# Fitting a nanobody to a Nematocida S1 motif protein

A tyrosine stands out on a loop of the target, an S1 motif domain-containing protein from Nematocida. Followed by a glutamate, a threonine and a leucine, it offers a nanobody a mix of aromatic, charged and hydrophobic surface.

Target sequence: MALPGEYGYTPRLIRPYVNSTAACIVEYIAYNHVLLRIIAIDGIKSIEVPAVIHREDAQYGIKDETKLNELFSPGDTVHGRVLSLGESGNVVISTADTAHGVVKAKDYETLQDIRMSKNKFIHNGKELNRKNAVL

Starting nanobody: AVQLQASGGGFVQPGGSLRLSCAASGFTDSSIATGWFRQAPGKEREFVSSISYSASKINYADSVKGRFTISRDNSKNTVYLQMNSLRAEDTATYYCAKRTTNSSGVVREYWGQGTQVTVSS

Co-folded model of the target and the binder:
Amino acid sequence: MALPGEYGYTPRLIRPYVNSTAACIVEYIAYNHVLLRIIAIDGIKSIEVPAVIHREDAQYGIKDETKLNELFSPGDTVHGRVLSLGESGNVVISTADTAHGVVKAKDYETLQDIRMSKNKFIHNGKELNRKNAVL
Amino acid sequence: AVQLQASGGGFVQPGGSLRLSCAASGFTDSSIATGWFRQAPGKEREFVSSISYSASKINYADSVKGRFTISRDNSKNTVYLQMNSLRAEDTATYYCAKRTTNSSGVVREYWGQGTQVTVSS
Repeated sequence: MALPGEYGYTPRLIRPYVNSTAACIVEYIAYNHVLLRIIAIDGIKSIEVPAVIHREDAQYGIKDETKLNELFSPGDTVHGRVLSLGESGNVVISTADTAHGVVKAKDYETLQDIRMSKNKFIHNGKELNRKNAVL
Repeated sequence: AVQLQASGGGFVQPGGSLRLSCAASGFTDSSIATGWFRQAPGKEREFVSSISYSASKINYADSVKGRFTISRDNSKNTVYLQMNSLRAEDTATYYCAKRTTNSSGVVREYWGQGTQVTVSS
């Protein structure tokens, strides 16, 4: 078996575990939850696993009038903490921490990735509404 | 099984032209957009052009505007990229990607295999 950095190395796929950091792709946004697909755990490519962010876990102190589609958009890359592996087939993710949230926004019509600059997403001179991951 | 097939790459001299094709098959979900992207060795993948389905909006990266033309042939489920006035800087692997939505609103993205474009004397 080749080691990392050697010719012929093939990275193994990791599985989610509690308190790990998941990288996810947003697929659907409802009023009380966001559905995602996990693609990496702690920076390592993961088996693709369905995930959910519940409204109460999306943003610390979230107010009733806040809409989840103001925090996330389909296609966004999101970093969050695995809270539980779930009983219904969805891994539960939190983005409540200020370090968690959207790290790469996706433009709906162009599929262009919009990377964060100075803790903001700017596209064509306009700031996008997202729950930014602040590092 | 859904599939995107990018083709039409090749070698061409500066100032020349190529036409890339992105053929889609097996898709039953509604189309949102198809885009072209490129990646040169050692560089990040960059946006080239896109065409949306609902509004028929077309977008180009500034670096290709006026030289490249994206178009769609719905009867063949194919999106084309006509590349004119090619420059050495256009040398890259070109990828197409398609974004879909289903009746429940779930959004997915699909990527084709790349096709190589080499512009050199």

All structures here are computed, and each substitution's effect is inferred from those predictions rather than measured. Residues are numbered sequentially along each chain, without an antibody numbering scheme.

At the start, the binder's framework and three variable loops, CDR1 to CDR3, meet the target between K106 and R115, while CDR3 also reaches target E27 and P74. Each step is compared with the running best, and only improvements are carried forward.

1. Problem: What does K57R in CDR2 do? Solution: Predicted binding is about the same, so K57 stays. Both side chains form a salt bridge with target E109, suggesting that either positive group serves.

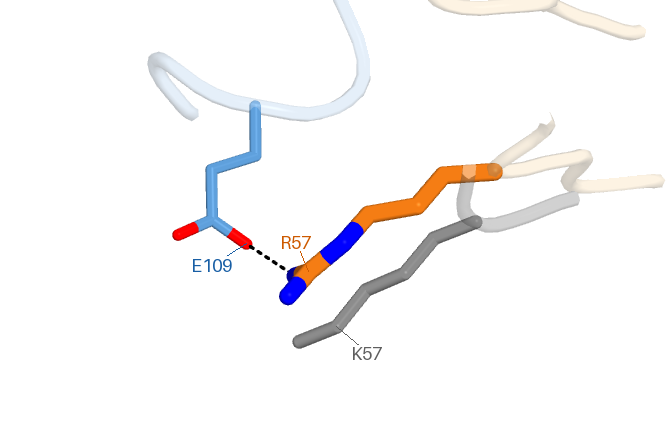
K57R beside target E109, with the old side chain gray, the new one orange and the target blue. Each close-up shows one of several predicted models, with close polar atoms joined by dashes; only those that persist from model to model count as bonds in the text.

2. Problem: How does G105A in CDR3 fare? Solution: Computed binding holds level. Glycine grazes target E27 and Y28, while alanine rests against Y28 without evident benefit. Glycine remains.

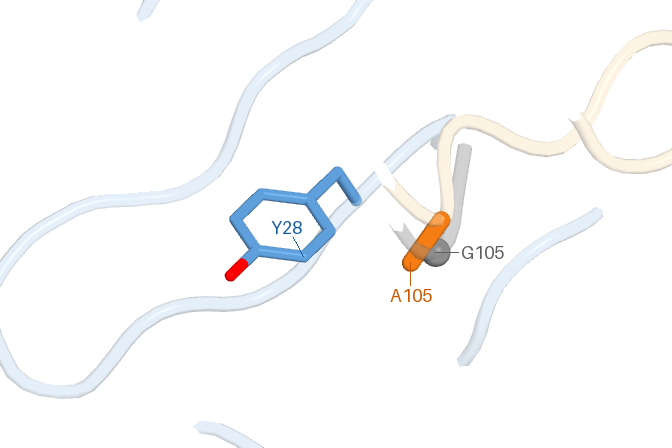
G105A with target Y28.

3. Problem: What follows from A33D in CDR1? Solution: It is predicted to weaken binding greatly. Alanine lightly touches target E109 and L111, and the variant has no reliable placement. A carboxylate probably fits poorly between another acid and a leucine.

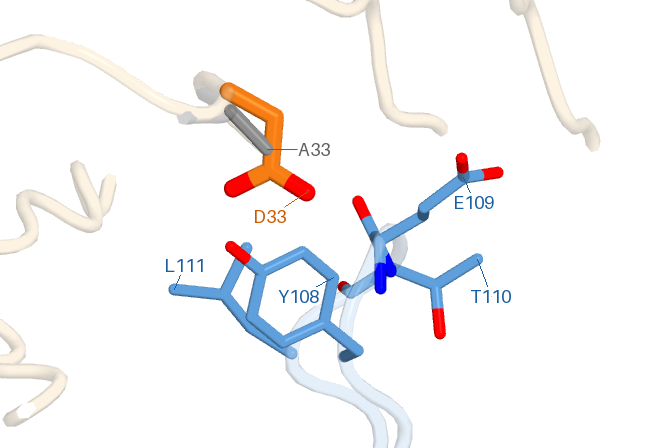
A33D overlaid on the earlier pose, with target Y108 to L111.

4. Problem: What about N59D/G105Y, in CDR2 and CDR3? Solution: Predicted binding is far weaker. Binder N59 lies against target T110, and G105 skims target E27 and Y28, but the variant's position is uncertain. The added charge, the bulky ring or both could be responsible.

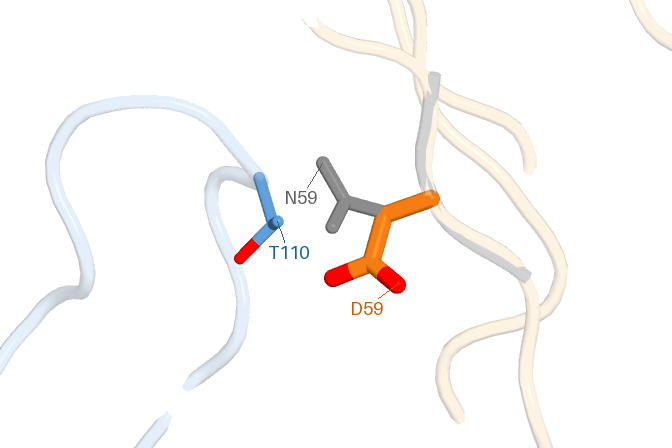
N59D overlaid on the earlier pose, with target T110.

5. Problem: What effect does S52E have in CDR2? Solution: Computed binding goes down sharply. Serine has no consistent target contact, and the variant finds no convincing pose. Repulsion from nearby target E109 is a plausible cause.

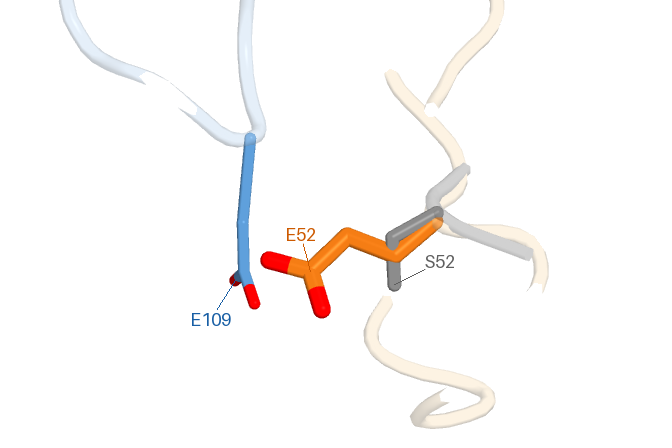
S52E overlaid on the earlier pose, with target E109.

6. Problem: How does S50D/S104L, in CDR2 and CDR3, compare? Solution: The pair is predicted to weaken binding. Binder S50 sits against target T110 and S104 brushes target Y28, while their replacements cannot be placed reliably. Another acid near target E109 may be unwelcome, though the leucine could also contribute.

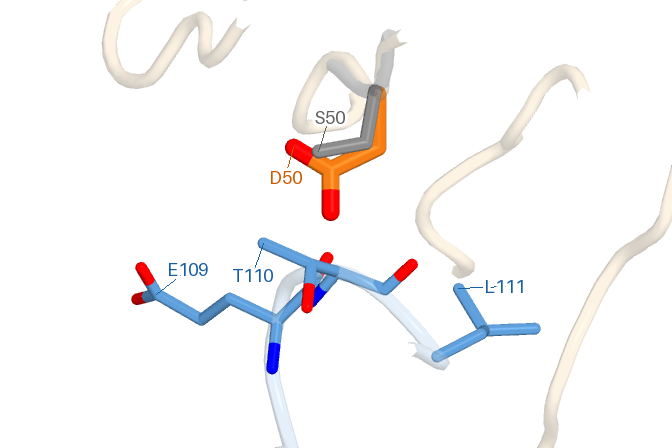
S50D overlaid on the earlier pose, with target E109, T110 and L111.

7. Problem: What does S52T/V106I do in the same two loops? Solution: Predicted binding is stronger, making this the running best. At 106, valine only grazes target E27 and Y28, whereas the longer isoleucine packs against E27. Position 52 shows no steady contact before or after. Closer packing may help, but this step cannot divide the credit.

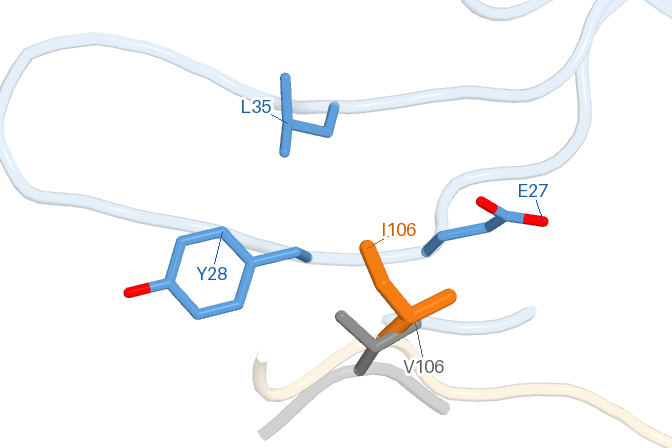
V106I with target E27, Y28 and L35.

8. Problem: What happens with T101K in CDR3? Solution: Computed binding goes up, and K101 is carried forward. Threonine has no regular partner, while lysine just reaches target Y108. So faint a contact does not clearly explain the gain.

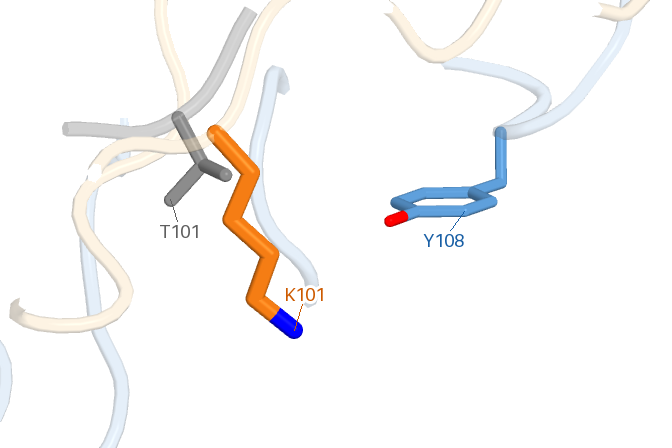
T101K with target Y108.

9. Problem: How does K101V fare at that position? Solution: Predicted binding hardly moves, and lysine stays. Valine gives up the light touch on target Y108, suggesting that this contact is not what sets lysine above threonine.

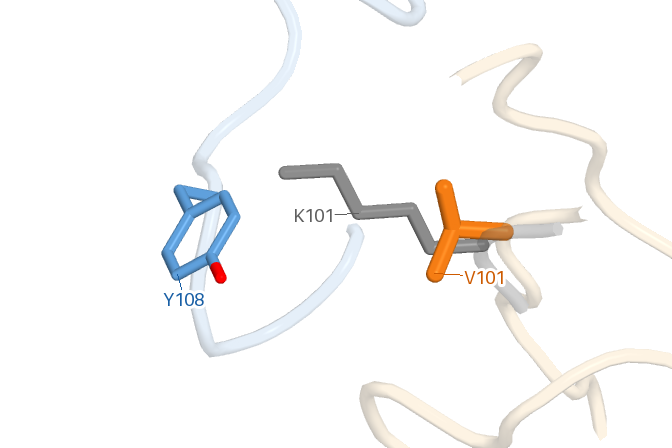
K101V with target Y108.

10. Problem: What comes of K98I, at the base of CDR3? Solution: Computed binding is essentially unchanged, so K98 remains. Either residue only brushes target L111. Elsewhere, binder T52 loses a contact it now makes with target E109, and binder R99 loses its hydrogen bond to the target D107 backbone, at no apparent net cost.

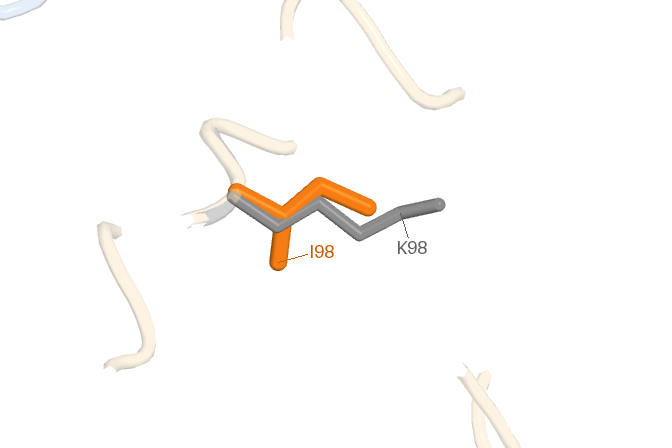
A close-up of K98I.

11. Problem: What does E109D do in the binder's CDR3? Solution: It is predicted to strengthen binding and joins the running best. Glutamate packs against target K106 and L111 and forms a salt bridge with K106. The shorter aspartate keeps only the L111 contact, and binder R99 loses its bond to target D107. These losses leave the improvement unexplained.

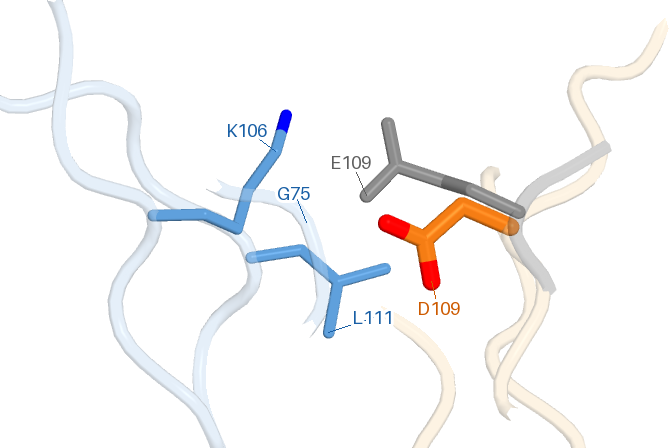
Binder E109D with target G75, K106 and L111.

12. Problem: How does R99W in CDR3 compare? Solution: Predicted binding is much weaker. Arginine lies against target Y108 and L111 and hydrogen bonds to the backbone of P74 and Y108. Tryptophan touches target G75, K106, Y108 and L111 but makes neither bond, the likely cause of the drop. Elsewhere, binder S50 gains a hydrogen bond and D109 a salt bridge, while F47 and I106 each lose some packing.

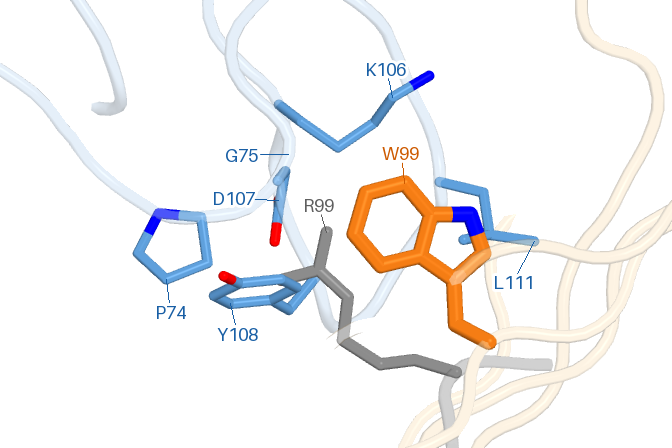
R99W with target P74, G75, K106, D107, Y108 and L111.

13. Problem: What follows from T52S in CDR2? Solution: Computed binding goes down, so threonine stays. In the running best it packs against target E109, a contact serine does not hold. Threonine's extra methyl group therefore seems useful here.

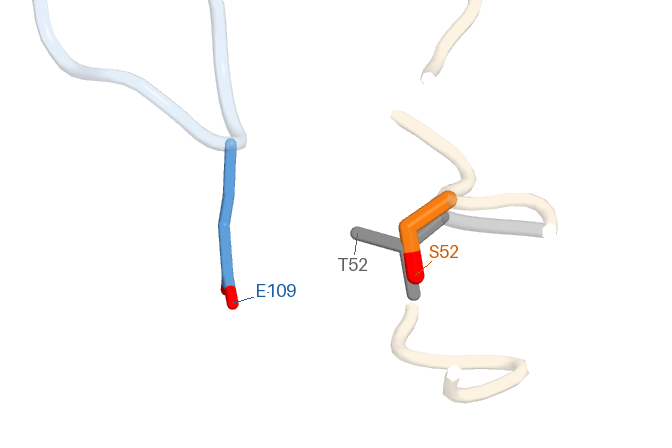
T52S with target E109.

14. Problem: What about A33V/S50H, in CDR1 and CDR2? Solution: The pair is predicted to weaken binding severely. Valine presses on target E109 and L111, which alanine only skims. Histidine keeps serine's contact with target T110, but binder N59 loses its own. Crowding is plausible, though neither substitution is tested alone.

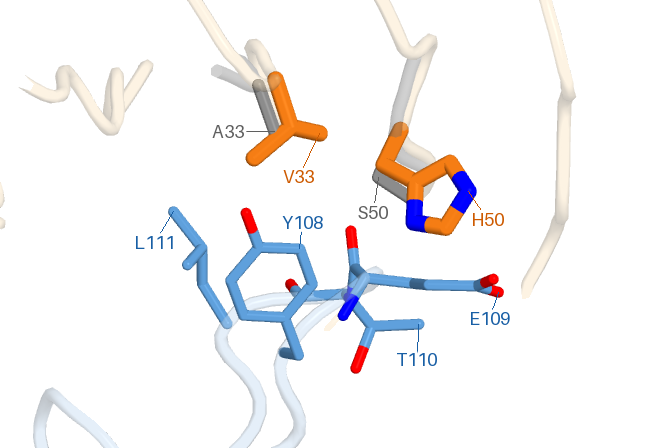
A33V/S50H with target Y108 to L111.

15. Problem: What effect does R99F have in CDR3? Solution: Computed binding falls steeply. Phenylalanine packs against target K106, Y108 and L111, the pose shifts, and binder D109 gains a salt bridge with target R37. As with tryptophan, a ring apparently cannot make up for arginine's bonds to the target backbone.

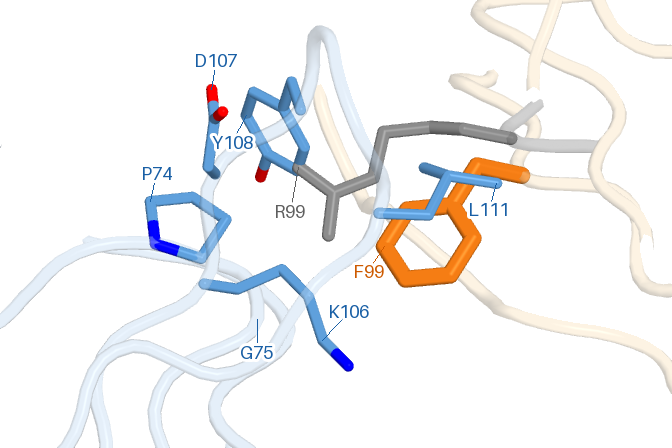
R99F with target P74, G75, K106, D107, Y108 and L111.

16. Problem: How does R108Y in the binder's CDR3 fare? Solution: Predicted binding is far weaker. Arginine packs against target E27 and forms a salt bridge with it, despite the like charge of target R37 nearby. The tyrosine variant has no dependable pose, possibly because that charge pair is gone.

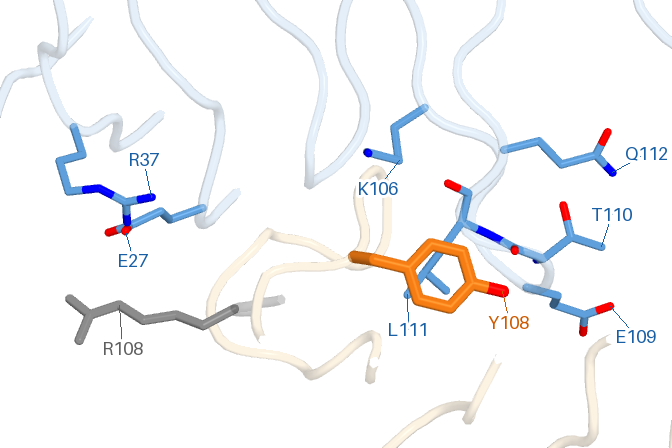
R108Y overlaid on the earlier pose, with target residues including E27 and R37.

17. Problem: What does I32W in CDR1 do? Solution: Computed binding goes down by a large margin. Both residues lie against target Y108, but with tryptophan, binder T52 loses its contact with target E109. The larger side chain may disturb the neighbouring fit.

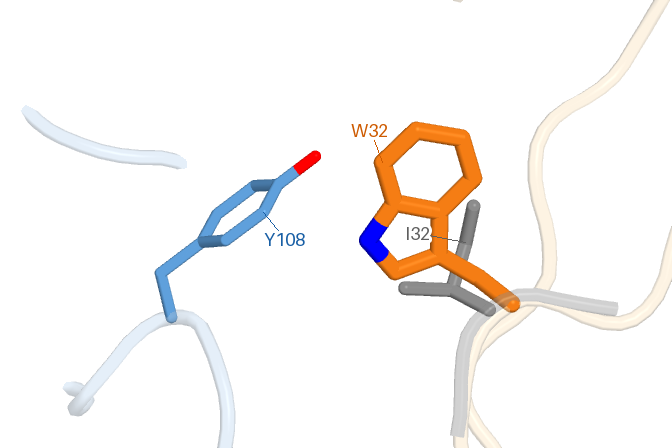
I32W with target Y108.

The best design overall comes from step 11 and carries S52T/T101K/V106I/E109D. Its predicted binding is far stronger than the starting nanobody's, and its interface is modelled with confidence.

Final nanobody: AVQLQASGGGFVQPGGSLRLSCAASGFTDSSIATGWFRQAPGKEREFVSSITYSASKINYADSVKGRFTISRDNSKNTVYLQMNSLRAEDTATYYCAKRTKNSSGIVRDYWGQGTQVTVSS

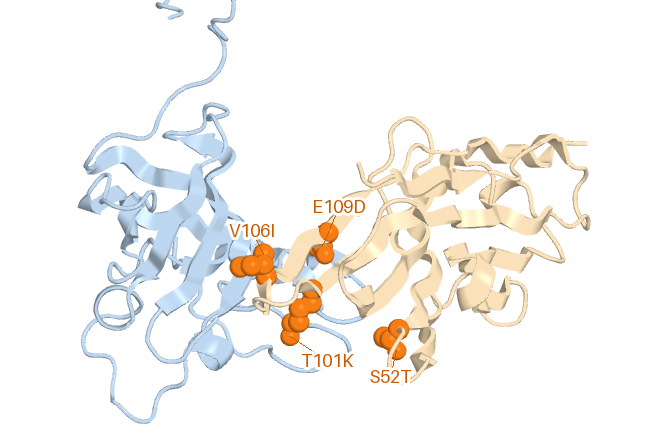
The final complex, with the target pale blue, the binder pale orange and side chains that differ from the start as orange spheres.

## What this target wants from a binder

The predictions favor two arginines in CDR3. Binder R99 hydrogen bonds to the backbone of target P74 and Y108, and binder R108 pairs with target E27. Beside R108, V107 bonds backbone to backbone with E27, and I106 packs against target E27 and Y28. Aspartate is preferred to glutamate at binder 109, and lysine to threonine at 101, where valine does about as well as lysine. The contacts explain neither preference.

Around the target's tyrosine loop, the predictions favor modest side chains: isoleucine at binder 32 against Y108, threonine at 52 against E109, and alanine at 33. Binder S50 and N59 meet target T110, and the framework rings F37 and F47 cover T110 to Q112. At binder 57, lysine or arginine can supply the positive charge opposite target E109.

Predicted binding suffers with aromatic replacements for either CDR3 arginine, tryptophan at 32, and acids at 33 or 52. Acids at 50 or 59 and extra bulk at 33 or 50 also deserve caution, although that evidence comes only from paired substitutions.